Designing a minibinder against a lysine-specific metallo-endopeptidase domain

The target is a lysine-specific metallo-endopeptidase domain-containing protein from Pseudomonadota. The site spans an exposed helix rich in aromatic and basic side chains, nearby loops and the edge of a strand.

Target sequence: MSIQLNIGDHISSEPDFIAIPRELRGQAQWARTKAKWIARTIASAAVYFRSLSGGRSLTDLLNDRSIWVNYHASSDDFGYTDAVGGSEIAITTRSFRIGRWTVLATLVHELAHVNGASGDGGSQDAERAVLECGLGRRSELRSGVDDPWTPYDPTIGG

Starting binder, 63 residues: RLGFRPEDFYGFDSSDFSTFYGAMKAFARRNGMTIEELESYDDDDDEIIDAFKEFVEENGFYR

The two are predicted to dock like this:
Amino acid sequence: MSIQLNIGDHISSEPDFIAIPRELRGQAQWARTKAKWIARTIASAAVYFRSLSGGRSLTDLLNDRSIWVNYHASSDDFGYTDAVGGSEIAITTRSFRIGRWTVLATLVHELAHVNGASGDGGSQDAERAVLECGLGRRSELRSGVDDPWTPYDPTIGG
Amino acid sequence: RLGFRPEDFYGFDSSDFSTFYGAMKAFARRNGMTIEELESYDDDDDEIIDAFKEFVEENGFYR
């Protein structure tokens, strides 16, 4: 029982959310697996996600089959969620091009939005979710490289 | 727990416990495995996941 990766078996209601290209599915699967590791082993992630207005733990979100992880062809943004409290996520060309740690960070960032984190450009709620998952350091979140210290730049999008 | 010896602390730096990856690296070293080997485990390998959780709790996780 798990969030669903769109491998061609889903037509998203969100414009431009499409199936994950075959060559990228391994990274998406790896990211889902490691998000589940984080959810079971990193207490700050569990506490923080329950504190969001959606009230669910990261484990609960990762087990929700109504949530779909799609692909979006953006070269600029890291990821998208259809709405705060929504059910459609996309991870972008940019995230996949950087690598699997960025894909993982993007996934937990967007799940924070599904769980109630604000989507406003000045909000740090989803950025904090990434840090509470042990992905990145506050001083290094601006670069977006394939490592766990700087996997995601929250100022670009998502 | 897969193994623990005092000599396993050599080579750790403070950043090893400040990230998920750093904790994994420290745990792998403690247990005589490579980080690549540890990263290859699935989400249903309960014994190693529970051992990793215990390791994180015992050694602190910092942000």

Every structure and outcome here comes from computational prediction, and no binding has been measured. Each mutant carries swaps in the binder and is compared with the reference, the best design so far. At the start, the binder's second and third helices gather around target W37, while its first helix meets target W101 and G134.

1. Suppose D16K/T19R/Y62D is introduced: is binding predicted to drop? No, it is predicted to rise. In the first helix, T19 rests on target R137 and W149, whereas the longer R19 hydrogen-bonds to target S44 and the backbones of L131 and G134. Positions 16 and 62 previously make no steady contact; now K16 meets target G157, and D62, in the tail, forms backbone hydrogen bonds with target A43 and S44. The pose shifts, and binder R1 gains a salt bridge to target E14. The added polar contacts probably help, though no swap can take sole credit. This mutant becomes the reference.

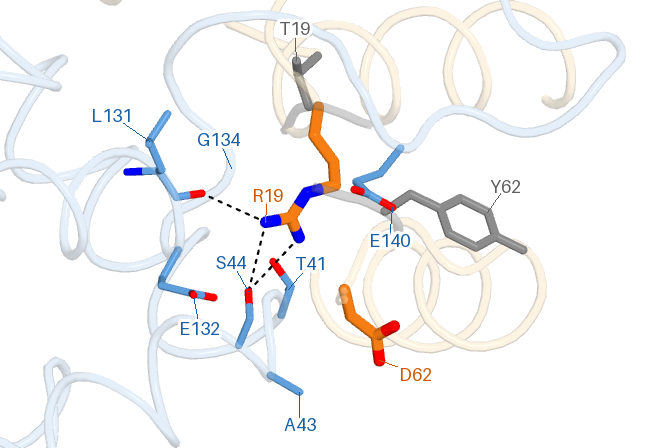
T19R and Y62D near target A43, S44, L131 and G134, with old side chains gray, new ones orange and target residues blue. Only one of the repeated predictions is pictured each time, with dashes for its possible hydrogen bonds; the text follows the consensus of the predictions, so the two can differ.

2. What is the predicted effect of L2I/R5K/F17M on binding? Decline, and a steep one. In the binder's strand, I2 keeps leucine's contacts with target T81, A83, V84, H113 and G119. K5 preserves the salt bridge to target D77, and binder residue 17 stays marginal. These local contacts do not explain the loss, but the pose shifts and binder R19 loses its bond to target S44.

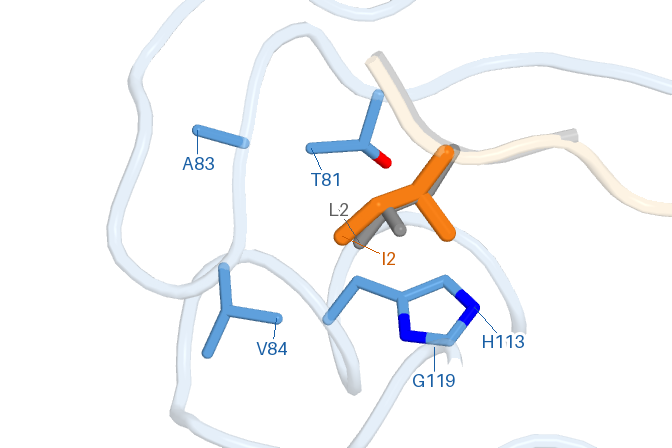
L2I beside target T81, A83, V84 and H113.

3. Is F4H/E39R/F61Y predicted to bind more strongly than the reference? No, far more weakly, and no reliable pose emerges. In the reference, binder F4 pairs with the target strand at F78 and G79 and packs against T106 and H109, a setting that may suit histidine less well. In the second helix, R39 would put a positive charge where glutamate pairs with target R100. Binder F61 only grazes target I42.

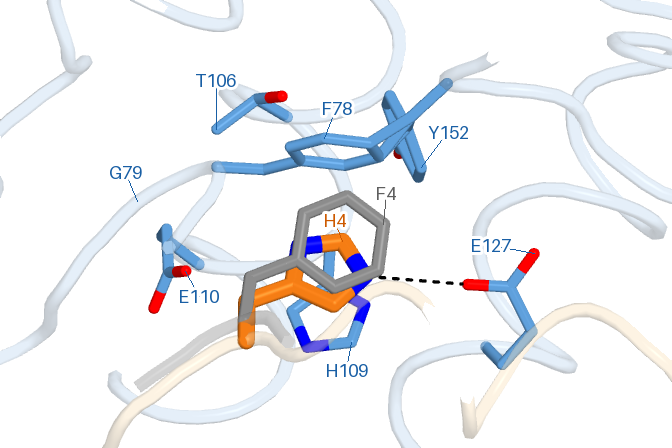
F4H among target F78, G79, T106 and H109.

4. How is F9M/S15K/V56I predicted to bind compared with the reference? Much more weakly. The binder's loop residue F9 lies against target F78 and T102, while M9 keeps only F78. K15 leans more fully on target W101 than serine does, and I56 retains valine's contact with target T41. As the pose shifts, binder D62 loses its backbone bond to target A43. Losing the flat aromatic ring may contribute.

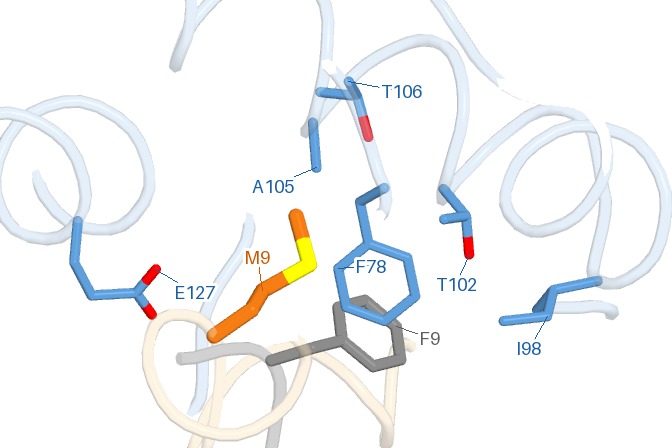
F9M near target F78 and T102.

5. If F9M/D62T is introduced, is binding predicted to drop? Yes, sharply. This time M9 has no steady target contact, and T62 merely brushes target A43 and S44, where aspartate makes backbone bonds. Binder R19 also lets go of S44 in the shifted pose. F9M recurs here, but with a partner swap again, so its own cost is uncertain.

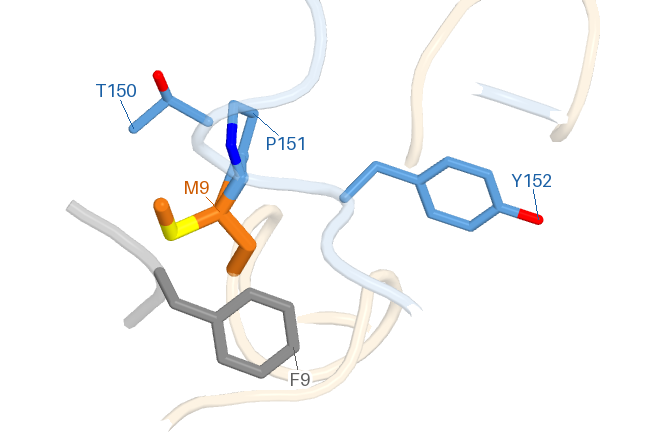
F9M near target T150, P151 and Y152, with the old binder overlaid on the new pose.

6. What verdict describes the predicted binding effect of R1Y/F52T/K53T? Decline, a large one, with the binder's placement left uncertain. In the reference, R1 forms a salt bridge to target E14, hydrogen-bonds to P15, H72 and D82, and packs against target F17 and Y80. Tyrosine cannot supply that charge. In the third helix, the short threonines probably cover less than F52 does on target W37 and T41, or K53 on T41.

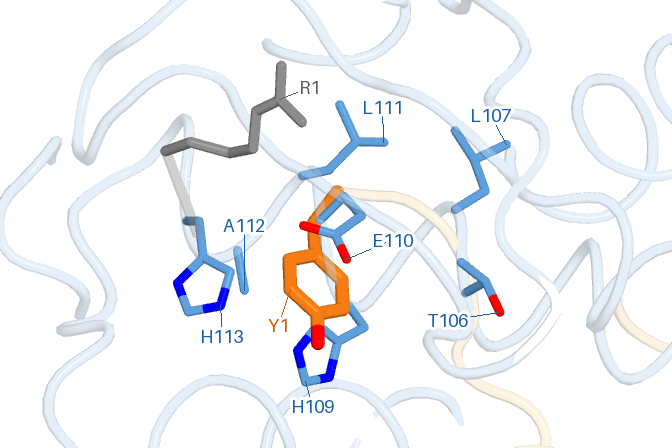
R1Y overlaid on the reference pose, with target T106, H109, E110 and H113 drawn.

7. Is R1K/D43N a stronger predicted binder than the reference? No, it is far weaker and cannot be placed with confidence. Lysine keeps the positive charge at position 1 but lacks arginine's broad, hydrogen-bonding guanidinium group. Neutral N43 cannot reproduce the salt bridge from the binder's loop residue D43 to target K36. Either swap, or both, could be responsible.

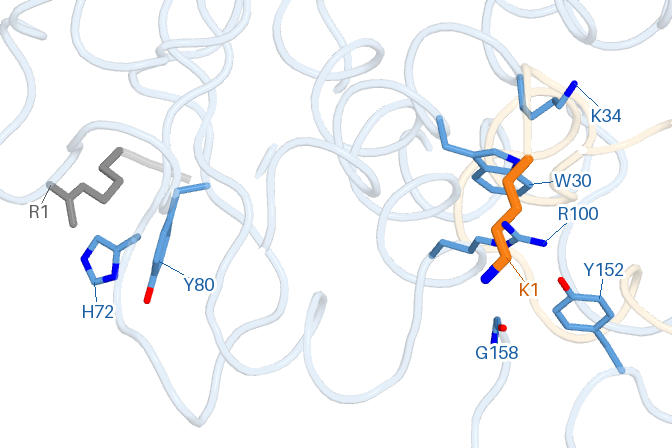
R1K overlaid on the reference pose, with target H72 and Y80 among the residues drawn.

8. How does predicted binding of Y21R/D43K/V56E compare with the reference? It is much weaker, with no dependable pose. The swaps remove an aromatic ring from target W101, put a positive charge opposite target K36, and replace valine with an acid beside target T41. Each is a plausible mismatch, and their effects cannot be separated.

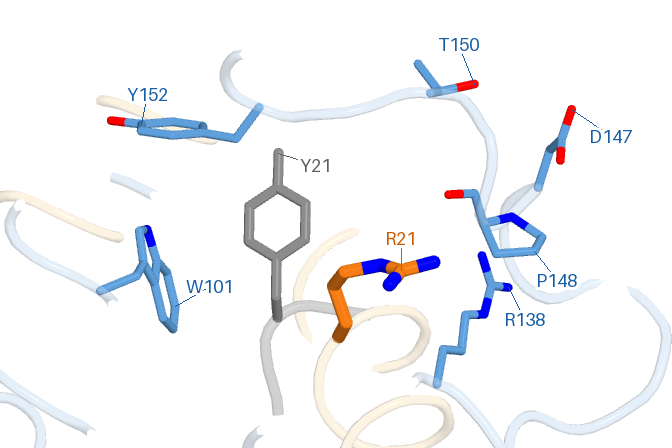
Y21R overlaid on the reference pose, near target W101 and P148.

9. Assume F17A/S18P is introduced: is binding predicted to fall? Yes, a long way, and the modelled complex is unreliable. Binder F17 only skims target G136 and R137, but S18 hydrogen-bonds to the backbone of target G134 and sits against L135. Proline has neither a hydroxyl nor a backbone NH and may distort the first helix, while alanine may leave the binder's own packing looser.

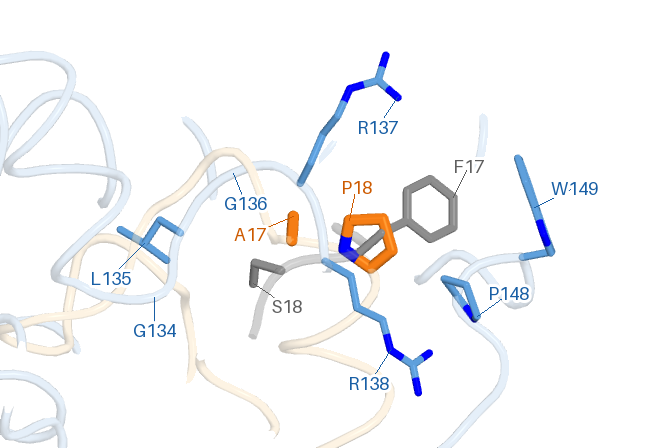
S18P and F17A overlaid on the reference pose, beside target G134, L135, G136 and R137.

10. What is F12Y/R19T/I49V predicted to do to binding? Weaken it, and greatly. Restoring threonine at position 19 gives up arginine's bonds to target S44, L131 and G134, leaving only a glancing contact with G134 in a different pose. Loop residue 12 makes no steady contact either way, and V49 still meets target W37 and R40. This fits a role for arginine's reach without isolating it.

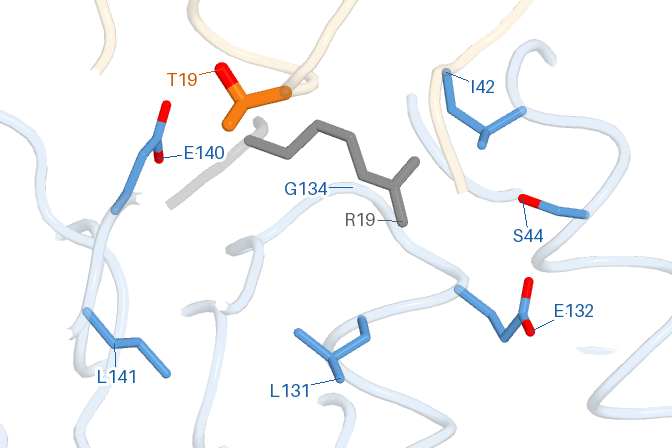
R19T near target S44, L131 and G134.

11. Is F9R/Y21F/K53R predicted to be the stronger binder? No, it is weaker than the reference. R9 keeps target F78 and trades T102 for a salt bridge to E127. F21 stays on target W101 and adds P154, and R53 stays on target T41. However, the pose shifts, and binder P6, V56 and D62 lose contacts. The new salt bridge does not appear to offset the other changes.

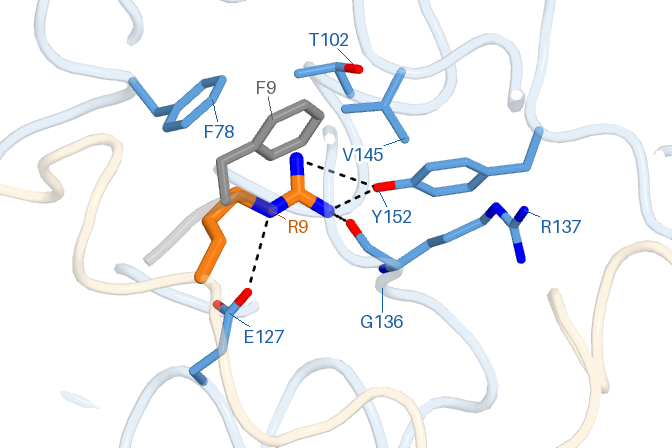
F9R near target F78, T102 and E127.

12. How is I49V/G60A/R63L expected to bind relative to the reference? Far more weakly. V49 retains target W37 and R40 with a smaller side chain, and residue 60 makes no steady contact before or after. At the tail's end, a light touch on target S44 gives way to a backbone bond to target R138. The pose shifts, and binder S18 and R19 lose hydrogen bonds to target G134 and S44, respectively, which may account for some of the decline.

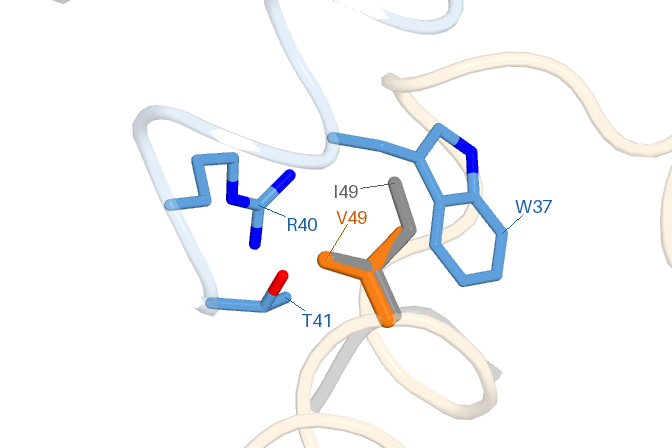
I49V beside target W37, R40 and T41.

13. Suppose E39L/N59H is introduced: is binding predicted to drop? No, it is predicted to rise. L39 keeps the backbone hydrogen bonds to target W30 and K34, gives up glutamate's packing on W30 and salt bridge to R100, and settles against W101. Residue 59, in the third helix, has no steady contact in either form. The pose shifts, bringing binder M24 onto target W37. Nonpolar packing on these tryptophans plausibly outweighs the lost charge pair, though N59H may contribute indirectly. Both swaps are carried into the new reference.

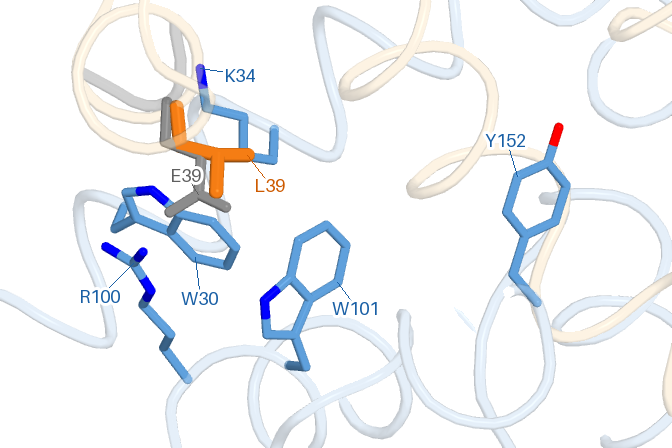
E39L among target W30, K34, R100 and W101.

14. Which verdict sums up the predicted binding effect of Y10F/L38K/I49V? Decline, a severe one, without a trustworthy pose. In the reference, binder L38 and I49 both press against target W37. Lysine brings charge to that nonpolar contact, and valine shortens its neighbour, so the packing may suffer twice over. Binder Y10, which loses its hydroxyl, only brushes target Q124.

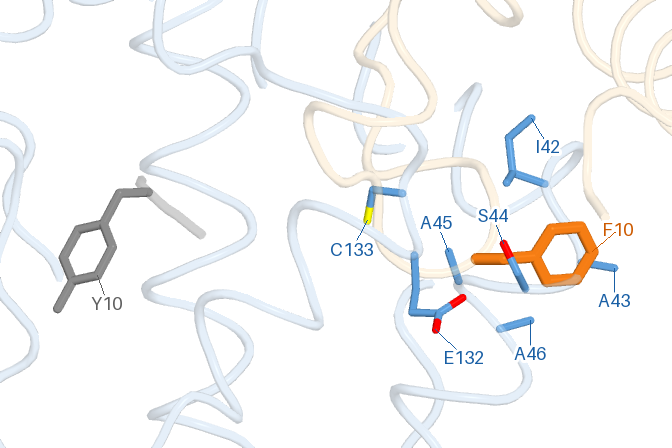
Y10F overlaid on the reference pose, with target I42, A43, S44 and E132 drawn.

15. Is D46N/I49V predicted to bind more tightly than the reference? No, much less tightly. In the third helix, D46 forms a salt bridge with target R40, which neutral N46 hardly reaches. V49 keeps target W37 and R40, but binder Y41 comes off W37. The lost charge is a likely cause, although every mutant containing I49V fares poorly, so valine may share the blame.

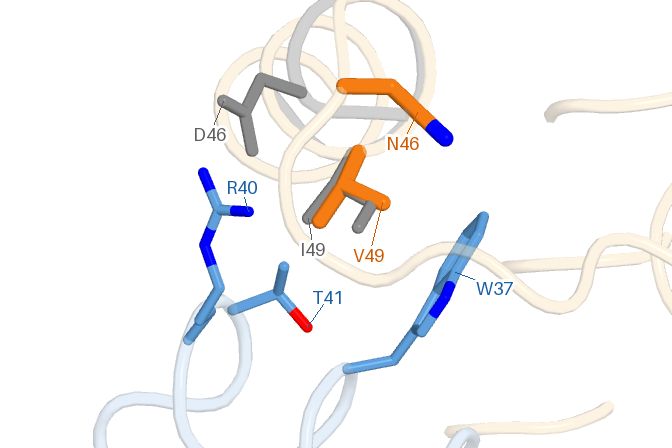
I49V and D46N near target W37, R40 and T41.

16. How is R1L/D13T predicted to bind compared with the reference? Far more weakly, and its position on the target is unresolved. Leucine's side chain can make neither arginine's salt bridge to target E14 nor its hydrogen bond to the backbone of P15. The binder's loop residue D13 has no steady target contact to lose, so suspicion falls mainly on position 1, as the tyrosine and lysine mutants also suggest.

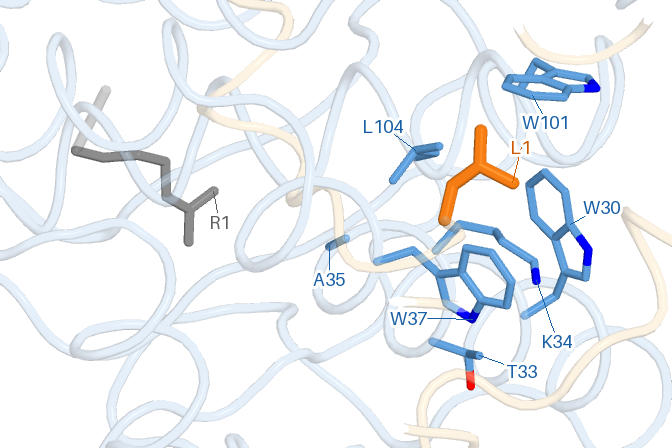
R1L overlaid on the reference pose, with target W30, K34, W37 and W101 drawn.

17. If F17Y/K25L is introduced, is binding predicted to drop? Yes, heavily, and no convincing pose is found. Both positions lie in the first helix, where binder F17 has no steady target contact and K25 just grazes target W149. The contacts offer no explanation, and an effect on the binder's own fold is one possibility.

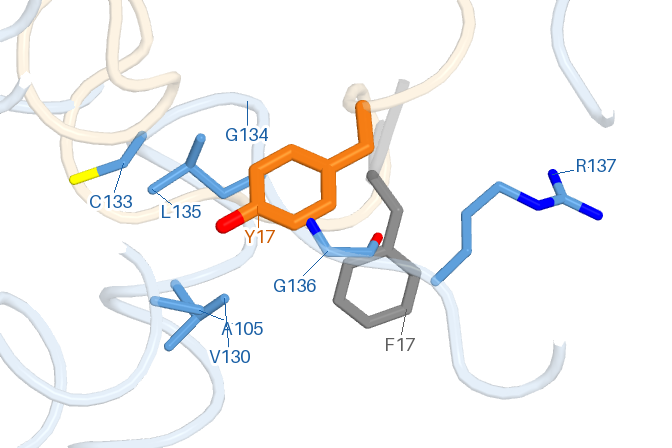
F17Y overlaid on the reference pose, near target G134, L135, G136 and R137.

The best design overall is mutant 13, which carries D16K/T19R/E39L/N59H/Y62D. It is predicted to bind far better than the start, with a confidently modelled interface.

Final sequence: RLGFRPEDFYGFDSSKFSRFYGAMKAFARRNGMTIEELLSYDDDDDEIIDAFKEFVEEHGFDR

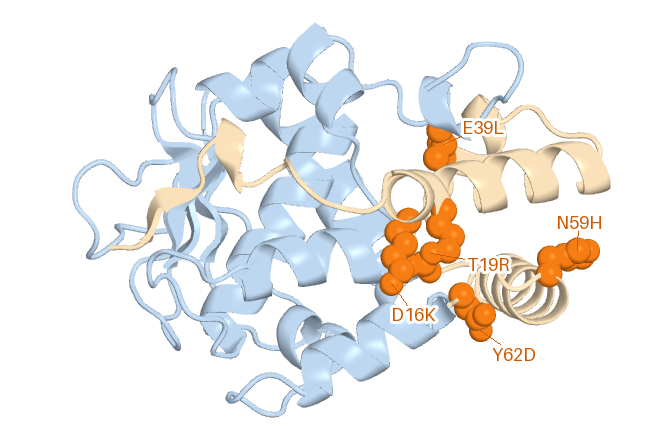
The whole final complex, with the target pale blue, the binder pale orange and side chains that differ from the start as orange spheres.

What does this target want from a binder? The predictions favor nonpolar cover for its tryptophans: binder M24, L38, Y41, I48, I49 and F52 around target W37, and binder F20, Y21 and L39 against target W101. They favor acids along the basic helix, with binder D43 facing target K36 and binder D46 and D50 facing target R40.

At the binder's N-terminus, they favor arginine at position 1 for target E14, then L2 and F4 pairing with the target strand from F78 to T81, and F9 resting on target F78. Elsewhere, they favor a long hydrogen-bond donor, R19, reaching target S44 and L131, and a tail held through the backbone of D62 to target A43 and S44.

Since swaps always come in groups, the cautions are inferences. The predictions argue against replacing R1, neutralizing or reversing the acids at 43 and 46, shrinking or charging the side chains around target W37, and putting proline in the first helix. Even binder F17 seems best left alone despite its lack of contacts, as all mutants that change it are predicted to bind much more weakly.